The starting design was an 81-residue minibinder, modelled with its first helix lying against a largely helical surface of FlbT, a flagellar biosynthesis repressor from Alphaproteobacteria.

Target sequence: MQIHLKRGEKIYLNGAVVRVDRRTSLEFLNDVDFLLENHVIQAEEANTPLKQLYFVVQTMLIDPANSGITLELFKHLLCRTSDALDSRELLTALEGASRKVSEGRYFDALRLLRGAFGLEKQLMEARGANEGMAS

Starting binder sequence: SHPTERPLKKFMLTVLKSEIQDVKDAAGNDKKQAKITEGAQDKLRLLKADKKLIAAHKKAVDGRDFERARNVMIEVLKALQ

Predicted complex (target, then binder):
């Protein structure tokens, strides 16, 4: 896999934080967990169940040495989120992300969660309208 | 050194703050208030809140006293900020 970094961009690699001082291309010759700076979410941005799961998996990738606490939190959030969903597509994405986390493949888990953000937003907007009528 | 410890604590406090408001917004909907307050229990434990506050929150949730559960969550937030 080849990635392109602009001058001053950061990449997170297996507990290291790397910044390039000029435009650079990196090619990974084997499987590597990494996270680009522009795909990092802040704690304040984790305002939906999937973004909360994303933030926790992101934390596992950035700081793998302290993954025990974050894995426990991931399991609790995953169970709660799965129990609240009735979308087969979202549940499939959650199951895939959970499997990738158990394999230590955090980049793949983040990609699955990120790919589901749009559908989560759509379903939450539809659900909010219906719940207002049901009360 | 744990460079993610402060962001993770901030994350859990941010979620807890949102849940405090969500319980208030769900007034009159006991099922929704129960889900929110039950979901908060794990965060109180992971934040290592005062054992008395964790016990008081659990007792309130079990008794479906969601106003008291919410008030305990507020106290935890104040103590940990």
């Amino acid at each position: 896999m080849q990635i392109h970094l602009k001058r001053g961009e950061k990449i997170y690699l297996n507990g290291a934080v790397v910044r390039v001082d000029r435009r650079t291309s990196l090619e990974f010759l084997n499987d590597v967990d990494f996270l680009l700076e522009n795909h990092v979410i802040q704690a304040e941005e984790a305002n939906t169940p999937l973004k909360q799961l994303y933030f926790v998996v992101q934390t596992m990738l950035i700081d793998p040495a302290n993954s025990g606490i974050t894995l426990e939190l991931f399991k609790h959030l995953l169970c709660r989120t799965s129990d609240a969903l009735d979308s087969r597509e979202l549940l499939t994405a959650l199951e895939g992300a959970s499997r990738k986390v158990s394999e230590g493949r955090y980049f793949d888990a983040l990609r699955l969660l990120r790919g589901a953000f749009g559908l989560e937003k759509q379903l939450m907007e539809a659900r909010g309208a219906n719940e207002g009528m049901a009360s | 050194s744990h460079p993610t410890e402060r962001p993770l604590k901030k994350f859990m406090l941010t979620v807890l703050k949102s849940e405090i408001q969500d319980v208030k917004d769900a007034a009159g909907n006991d099922k929704k208030q129960a889900k929110i307050t039950e979901g908060a229990q794990d965060k109180l434990r992971l934040l290592k809140a005062d054992k008395k506050l964790i016990a008081a929150h659990k007792k309130a949730v079990d008794g479906r006293d969601f106003e008291r559960a919410r008030n305990v969550m507020i106290e935890v937030l104040k103590a940990l900020q």

At the centre of the interface, binder Phe11 rested among target Ala46, Gln52, Phe55, Val56, Leu73 and Leu77. Around it, binder Leu8, Met12 and Val15 met target Thr70, Leu73 and Gln52, respectively. Binder Thr4 lay against target Thr59, Ile62 and Asp63, with a hydrogen bond to the last. Salt bridges joined binder Lys10 to target Glu44 and binder Glu19 to target Arg80.

All structures and effects on binding described here were computed, and none was tested by experiment.

## Trial 1: p.Leu8Asn

Binder Leu8, which touched target Thr70, was changed to the similarly sized but polar asparagine. The mutation was predicted to weaken binding, and the starting design was kept. The variant could not be placed reliably on the target, so its contacts were unknown. An amide probably paid a price for leaving water to enter mostly nonpolar surroundings.

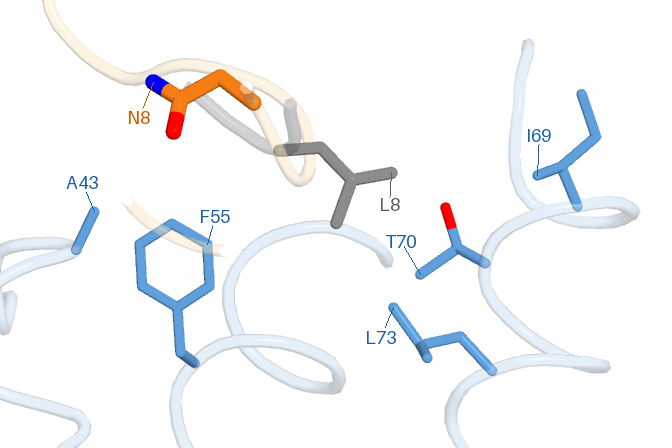
The p.Leu8Asn site, with the old side chain in gray, the new one in orange, and target residues including Phe55, Thr70 and Leu73 in blue. Each close-up shows one of several predicted models, with close polar atoms joined by dashes; only those that persist from model to model count as bonds in the text.

## Trial 2: p.His2Phe

Phenylalanine replaced binder His2, a loop residue that only grazed target Asp63 and Asn66. The computed verdict was worse than for the starting design, so histidine stayed. No dependable bound arrangement emerged, and such faint original contacts did little to explain the loss.

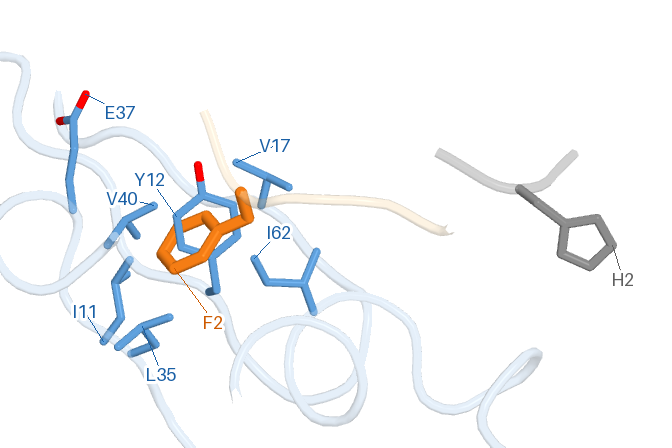
The p.His2Phe variant laid onto the earlier design's pose, with target residues including Leu35, Glu37, Val40 and Ile62.

## Trial 3: p.Ser18Glu

Ser18, on the binder's first helix, had no lasting contact with the target and was exchanged for glutamate. Against the starting design, the variant was predicted to bind better, and it became the best design so far. Glu18 formed a hydrogen bond to target Gln52, suggesting that the longer side chain crossed a gap that serine could not.

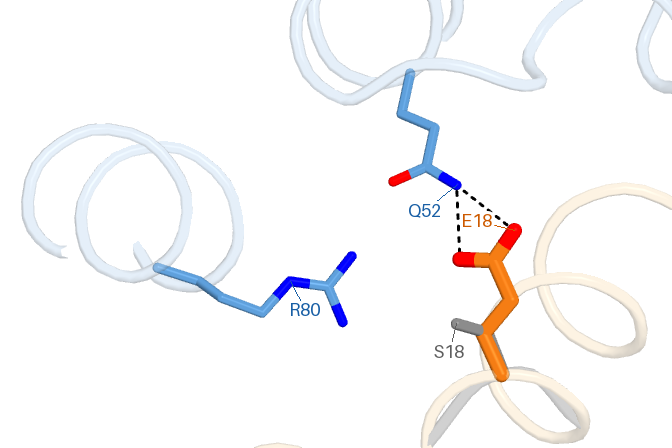
The p.Ser18Glu site with target Gln52 and Arg80, the old binder laid onto the new pose.

## Trial 4: p.Phe11Ile

Isoleucine replaced binder Phe11, whose ring touched target Ala46, Gln52, Phe55, Val56, Leu73 and Leu77. The mutation weakened predicted binding and was dropped.

Of those partners, Ile11 kept only Gln52 and Phe55. Elsewhere, binder Glu18 lost its hydrogen bond to target Gln52, and binder Thr4 left target Ile62. Binder Val15 gained target Arg80, while binder Lys43 traded packing against target Leu73 for a hydrogen bond to His76. The losses may have outweighed the gains.

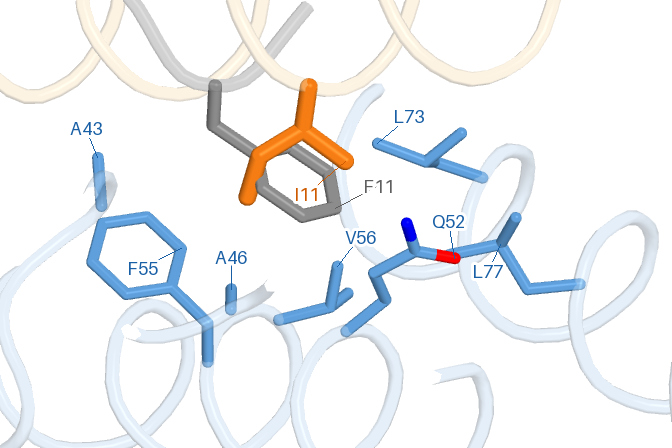
The p.Phe11Ile site among target Gln52, Phe55, Val56, Leu73 and Leu77.

## Trial 5: p.Val15Trp

Binder Val15, then in only light contact with target Gln52, Leu77 and Arg80, was enlarged to tryptophan. The prediction was far worse than for the best design so far, and valine stayed. The variant had no trustworthy placement. Most likely the indole did not fit, since light contact need not mean room for a large ring.

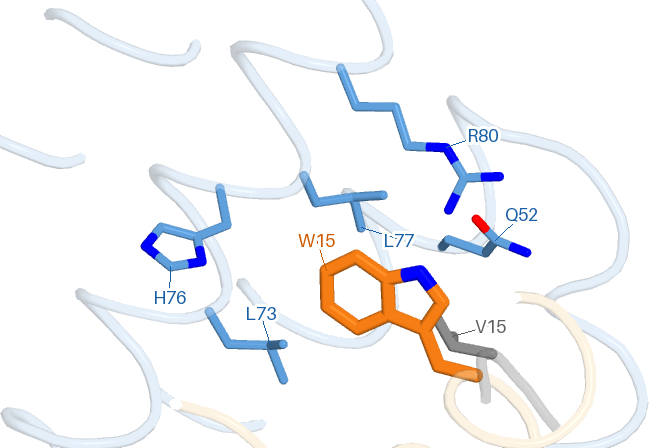
The p.Val15Trp site beside target Gln52, Leu77 and Arg80.

## Trial 6: p.Phe11Val

Binder Phe11, still spanning the patch around target Phe55, Val56, Leu73 and Leu77, was shortened to valine. Compared with the best design so far, modelled binding was better, and Val11 was carried forward with Glu18.

Val11 touched target Ala43 and Phe55. Binder Leu8 gained target Leu73 and lost Thr59, and binder Thr4 left target Ile62. On the binder's second helix, Lys43 traded target Leu73 for a hydrogen bond to His76, and Arg45 formed a salt bridge with target Glu72. The binder may have settled into a better overall fit. Because isoleucine had fared worse, smaller was not simply better, and the contacts only partly explained the difference.

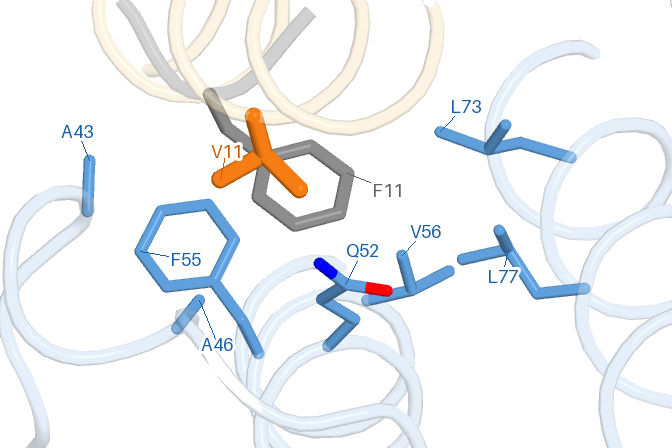
The p.Phe11Val site among target Ala43, Ala46, Phe55 and Leu73.

## Trial 7: p.Leu8Tyr

Tyrosine replaced binder Leu8, which now lay against target Thr70 and Leu73. The mutation was predicted to weaken binding greatly and was discarded. No convincing complex was obtained. A rigid ring with a polar tip probably suited this site poorly in both shape and chemistry.

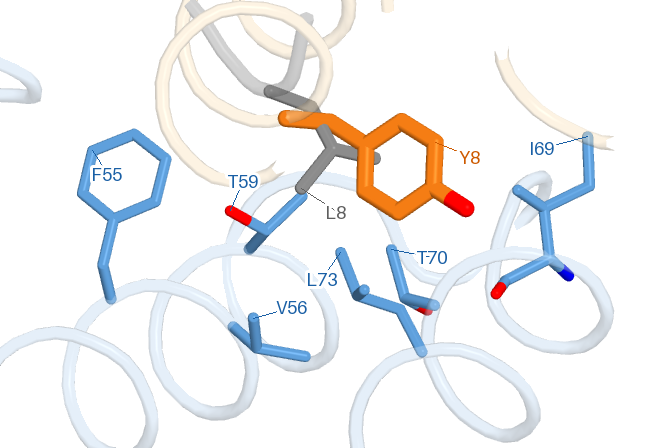
The p.Leu8Tyr variant laid onto the earlier design's pose, with target Phe55, Thr70 and Leu73.

## Trial 8: p.Lys10Arg

Binder Lys10, which touched target Ala43 and paired with Glu44, became arginine. The computed result was essentially no difference, so lysine stayed. Arg10 preserved both interactions and also packed against target Glu44. Either positive side chain apparently served this acidic partner.

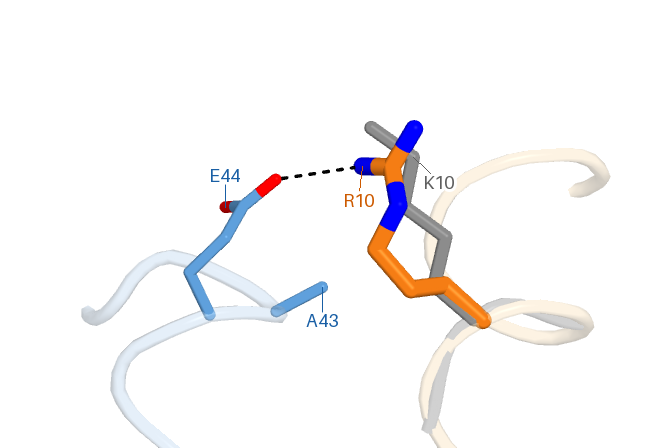
The p.Lys10Arg site beside target Ala43 and Glu44.

## Trial 9: p.Val11Ser

Binder Val11, in contact with target Ala43 and Phe55, was changed to serine. Relative to the best design so far, predicted binding was far worse, and valine was retained. How the variant sat on the target was uncertain. A small hydroxyl-bearing side chain presumably offered too little nonpolar surface to the ring of target Phe55.

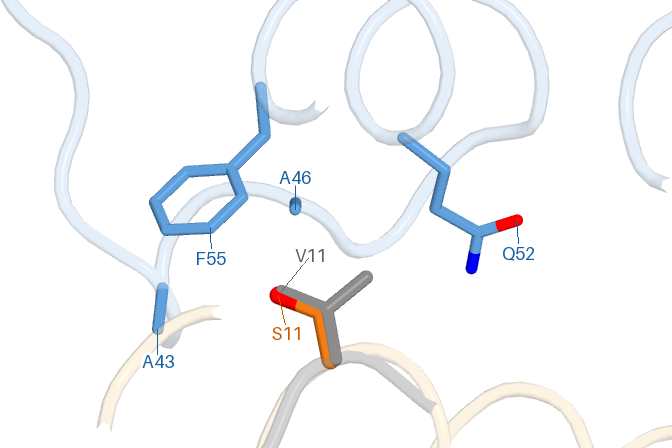
The p.Val11Ser variant laid onto the earlier design's pose, with target Ala43, Ala46, Gln52 and Phe55.

## Trial 10: p.Lys43Leu

Leucine replaced Lys43, which reached from the binder's second helix to hydrogen-bond with target His76. The mutation greatly strengthened predicted binding and joined Glu18 and Val11 in the best design so far.

Leu43 only brushed target Leu73 and His76, although binder His2 gained packing against target Asp63, and binder Leu8 against target Phe55. These modest changes did not fully explain so large a gain. Removing a charge near the nonpolar target Leu73 may have helped, as may leucine's strong preference for helices.

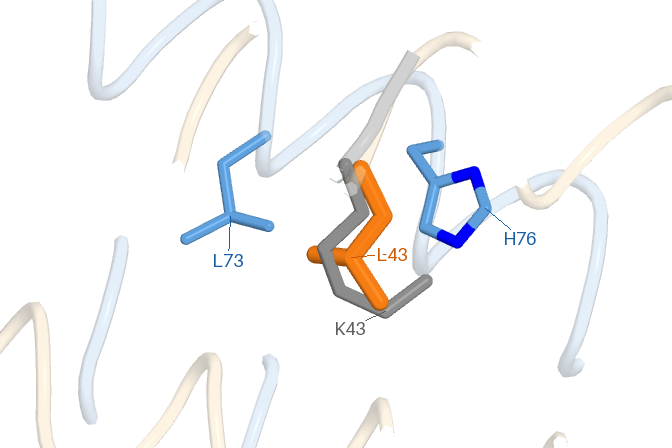
The p.Lys43Leu site beside target Leu73 and His76.

## Trial 11: p.Asp22Asn

Asp22, on the binder's first helix, formed a salt bridge with target Arg80 and was changed to its neutral counterpart, asparagine. The prediction came out worse, and aspartate stayed. Asn22 held no persistent target contact, and binder Leu8 lost target Phe55. Since the two side chains were nearly alike in shape, the missing charge was the likely cause.

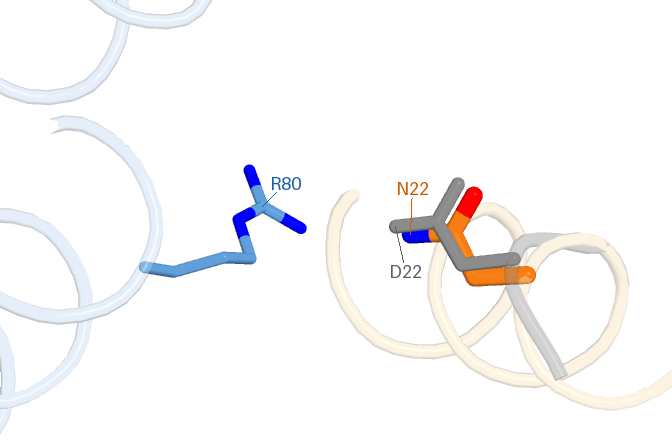
The p.Asp22Asn site beside target Arg80.

## Trial 12: p.Glu18Gln

Binder Glu18, by now both hydrogen-bonded to target Gln52 and paired with Arg80, became glutamine. Against the best design so far, modelled binding was about equivalent, and glutamate was kept. Gln18 lost the salt bridge but retained the bond to target Gln52 and added another to the backbone of target Asn47. Reach and hydrogen bonding seemed to matter more than charge here, or else the new bond made up for the loss.

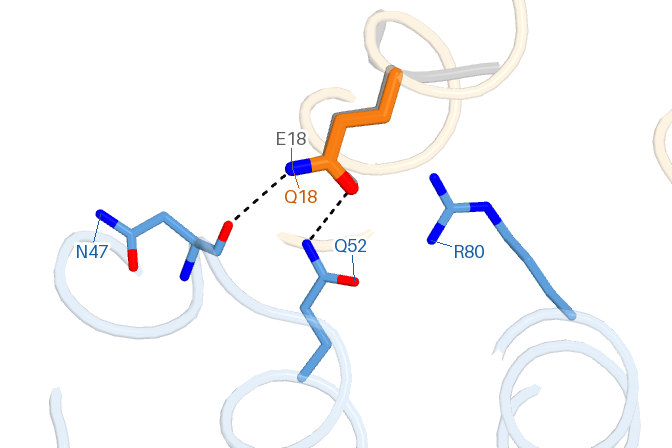
The p.Glu18Gln site with target Asn47, Gln52 and Arg80.

## Trial 13: p.Met12Tyr

Tyrosine replaced binder Met12, which lay against target Leu73. The mutation was predicted to weaken binding sharply and was not kept. Tyr12 still touched that leucine, but binder Val11 lost target Ala46, binder Val15 lost target Gln52, and the backbone of binder Gly39 lost its hydrogen bond to target His76. The stiff ring probably displaced both helices where flexible methionine had fitted.

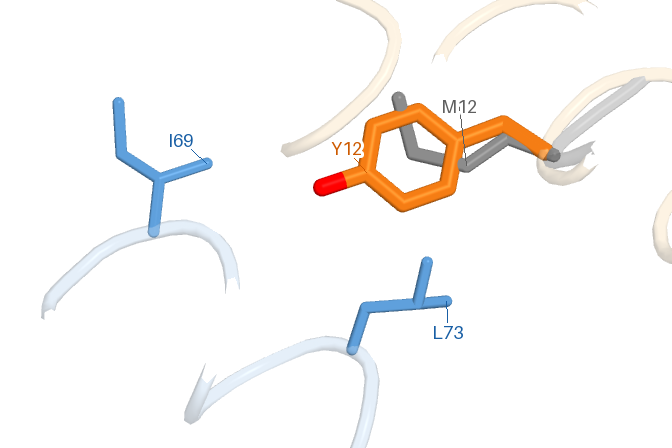
The p.Met12Tyr site beside target Ile69 and Leu73.

## Trial 14: p.Leu8Phe

Binder Leu8, now touching target Phe55 and Leu73, became phenylalanine. The computed verdict was far worse, so leucine remained. Phe8 met target Ile69, Thr70 and Leu73 but not Phe55. Binder His2, Thr4 and Val15 also lost their packing against target Asp63, Thr59 and Gln52, respectively. Together with the asparagine and tyrosine results, this suggested that the site needed leucine's shape as well as its nonpolar character.

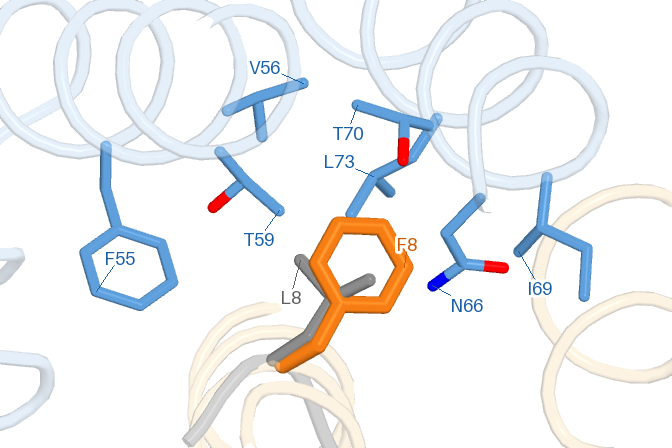
The p.Leu8Phe site among target Phe55, Ile69, Thr70 and Leu73.

## Trial 15: p.His2Lys

Lysine replaced binder His2, which by this stage rested on target Asp63 and hydrogen-bonded to it. Set against the best design so far, predicted binding was much the same, and histidine stayed. Lys2 found no regular partner, implying that this loop contact contributed little. The earlier loss with phenylalanine remained unexplained.

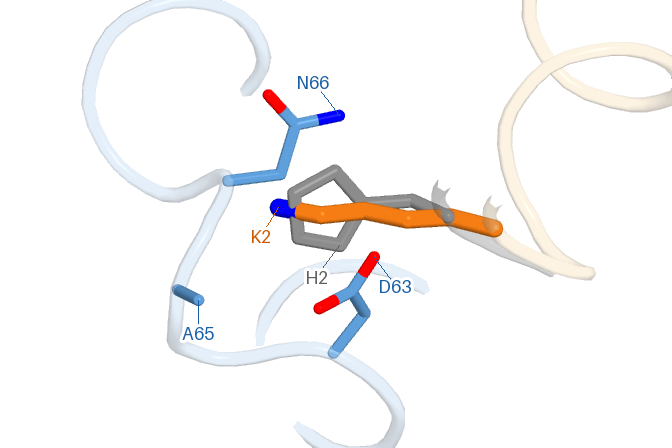
The p.His2Lys site near target Asp63, Ala65 and Asn66.

## Trial 16: p.Leu46His

Leu46, on the binder's second helix, sat against target Ile69, Glu72 and Leu73 and was changed to histidine. The mutation weakened modelled binding and was dropped. His46 kept target Ile69 and Glu72 and hydrogen-bonded to the latter, but lost Leu73. The new polar bond apparently did not repay the lost hydrophobic packing.

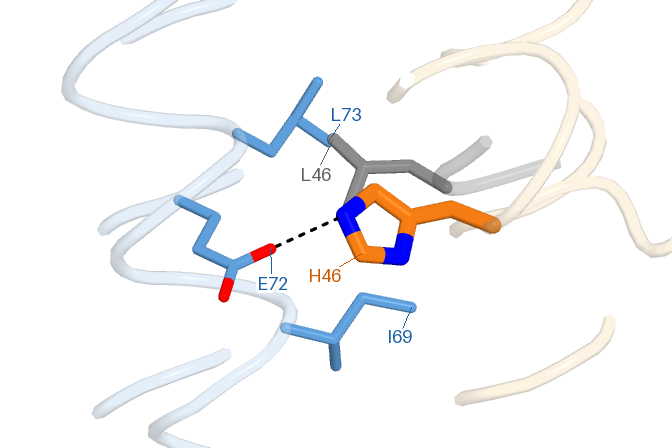
The p.Leu46His site with target Ile69, Glu72 and Leu73.

## Trial 17: p.Pro7Asp

Pro7, early in the binder's first helix, touched target Phe55 and was replaced by aspartate. The prediction showed no real difference, so proline stayed. Asp7 met target Ala43 as well as Phe55, while binder His2 and Thr4 lost packing against target Asp63 and Thr59, respectively. The gains and losses may have cancelled.

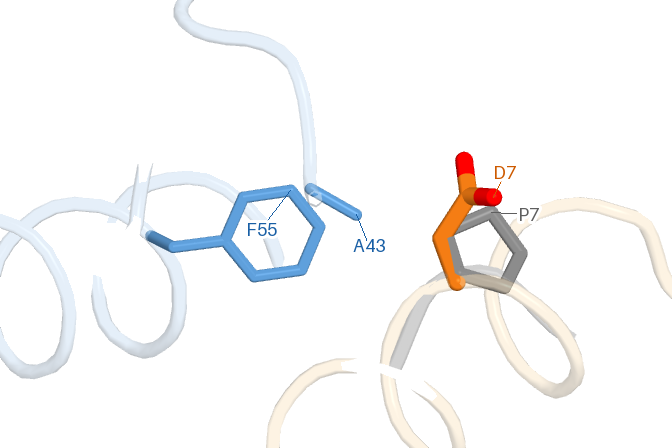
The p.Pro7Asp site beside target Ala43 and Phe55.

## The final design and what the target favored

The best design overall carried p.Phe11Val + p.Ser18Glu + p.Lys43Leu. It was predicted to bind far better than the start, and its interface was modelled with confidence.

Final binder sequence: SHPTERPLKKVMLTVLKEEIQDVKDAAGNDKKQAKITEGAQDLLRLLKADKKLIAAHKKAVDGRDFERARNVMIEVLKALQ

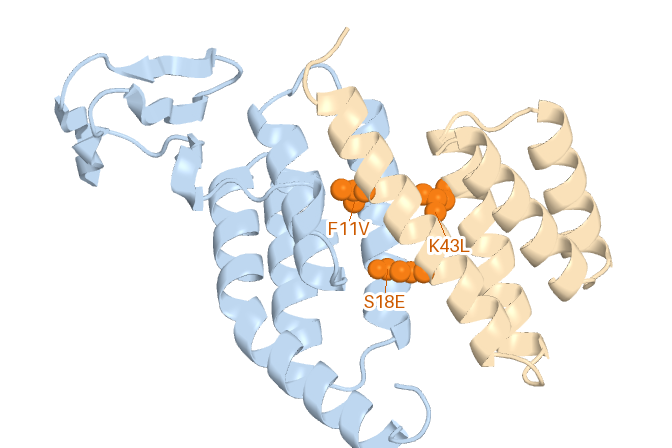
The whole final complex, with the target in pale blue, the binder in pale orange, and side chains that differ from the start as orange spheres.

The predictions favored a closely fitted, nonaromatic hydrophobic core over target Phe55 and Leu73, supplied by binder Leu8, Val11 and Met12, with Val15 alongside on target Gln52 and Leu77. At binder position 11, valine was preferred to phenylalanine, isoleucine and serine. On the binder's second helix, leucine was favored at positions 43 and 46, even over polar residues that made hydrogen bonds.

Around this core, the predictions favored a negative charge at binder position 22 for target Arg80, and a long hydrogen-bonding side chain, glutamate or glutamine, at position 18 for target Gln52. Lysine and arginine served equally at binder position 10, opposite target Glu44. Binder position 7 tolerated aspartate, and position 2 tolerated lysine but not phenylalanine. The changes most worth avoiding, judged by predicted binding, were aromatic rings at binder positions 8, 12 and 15 and the small, polar serine at position 11.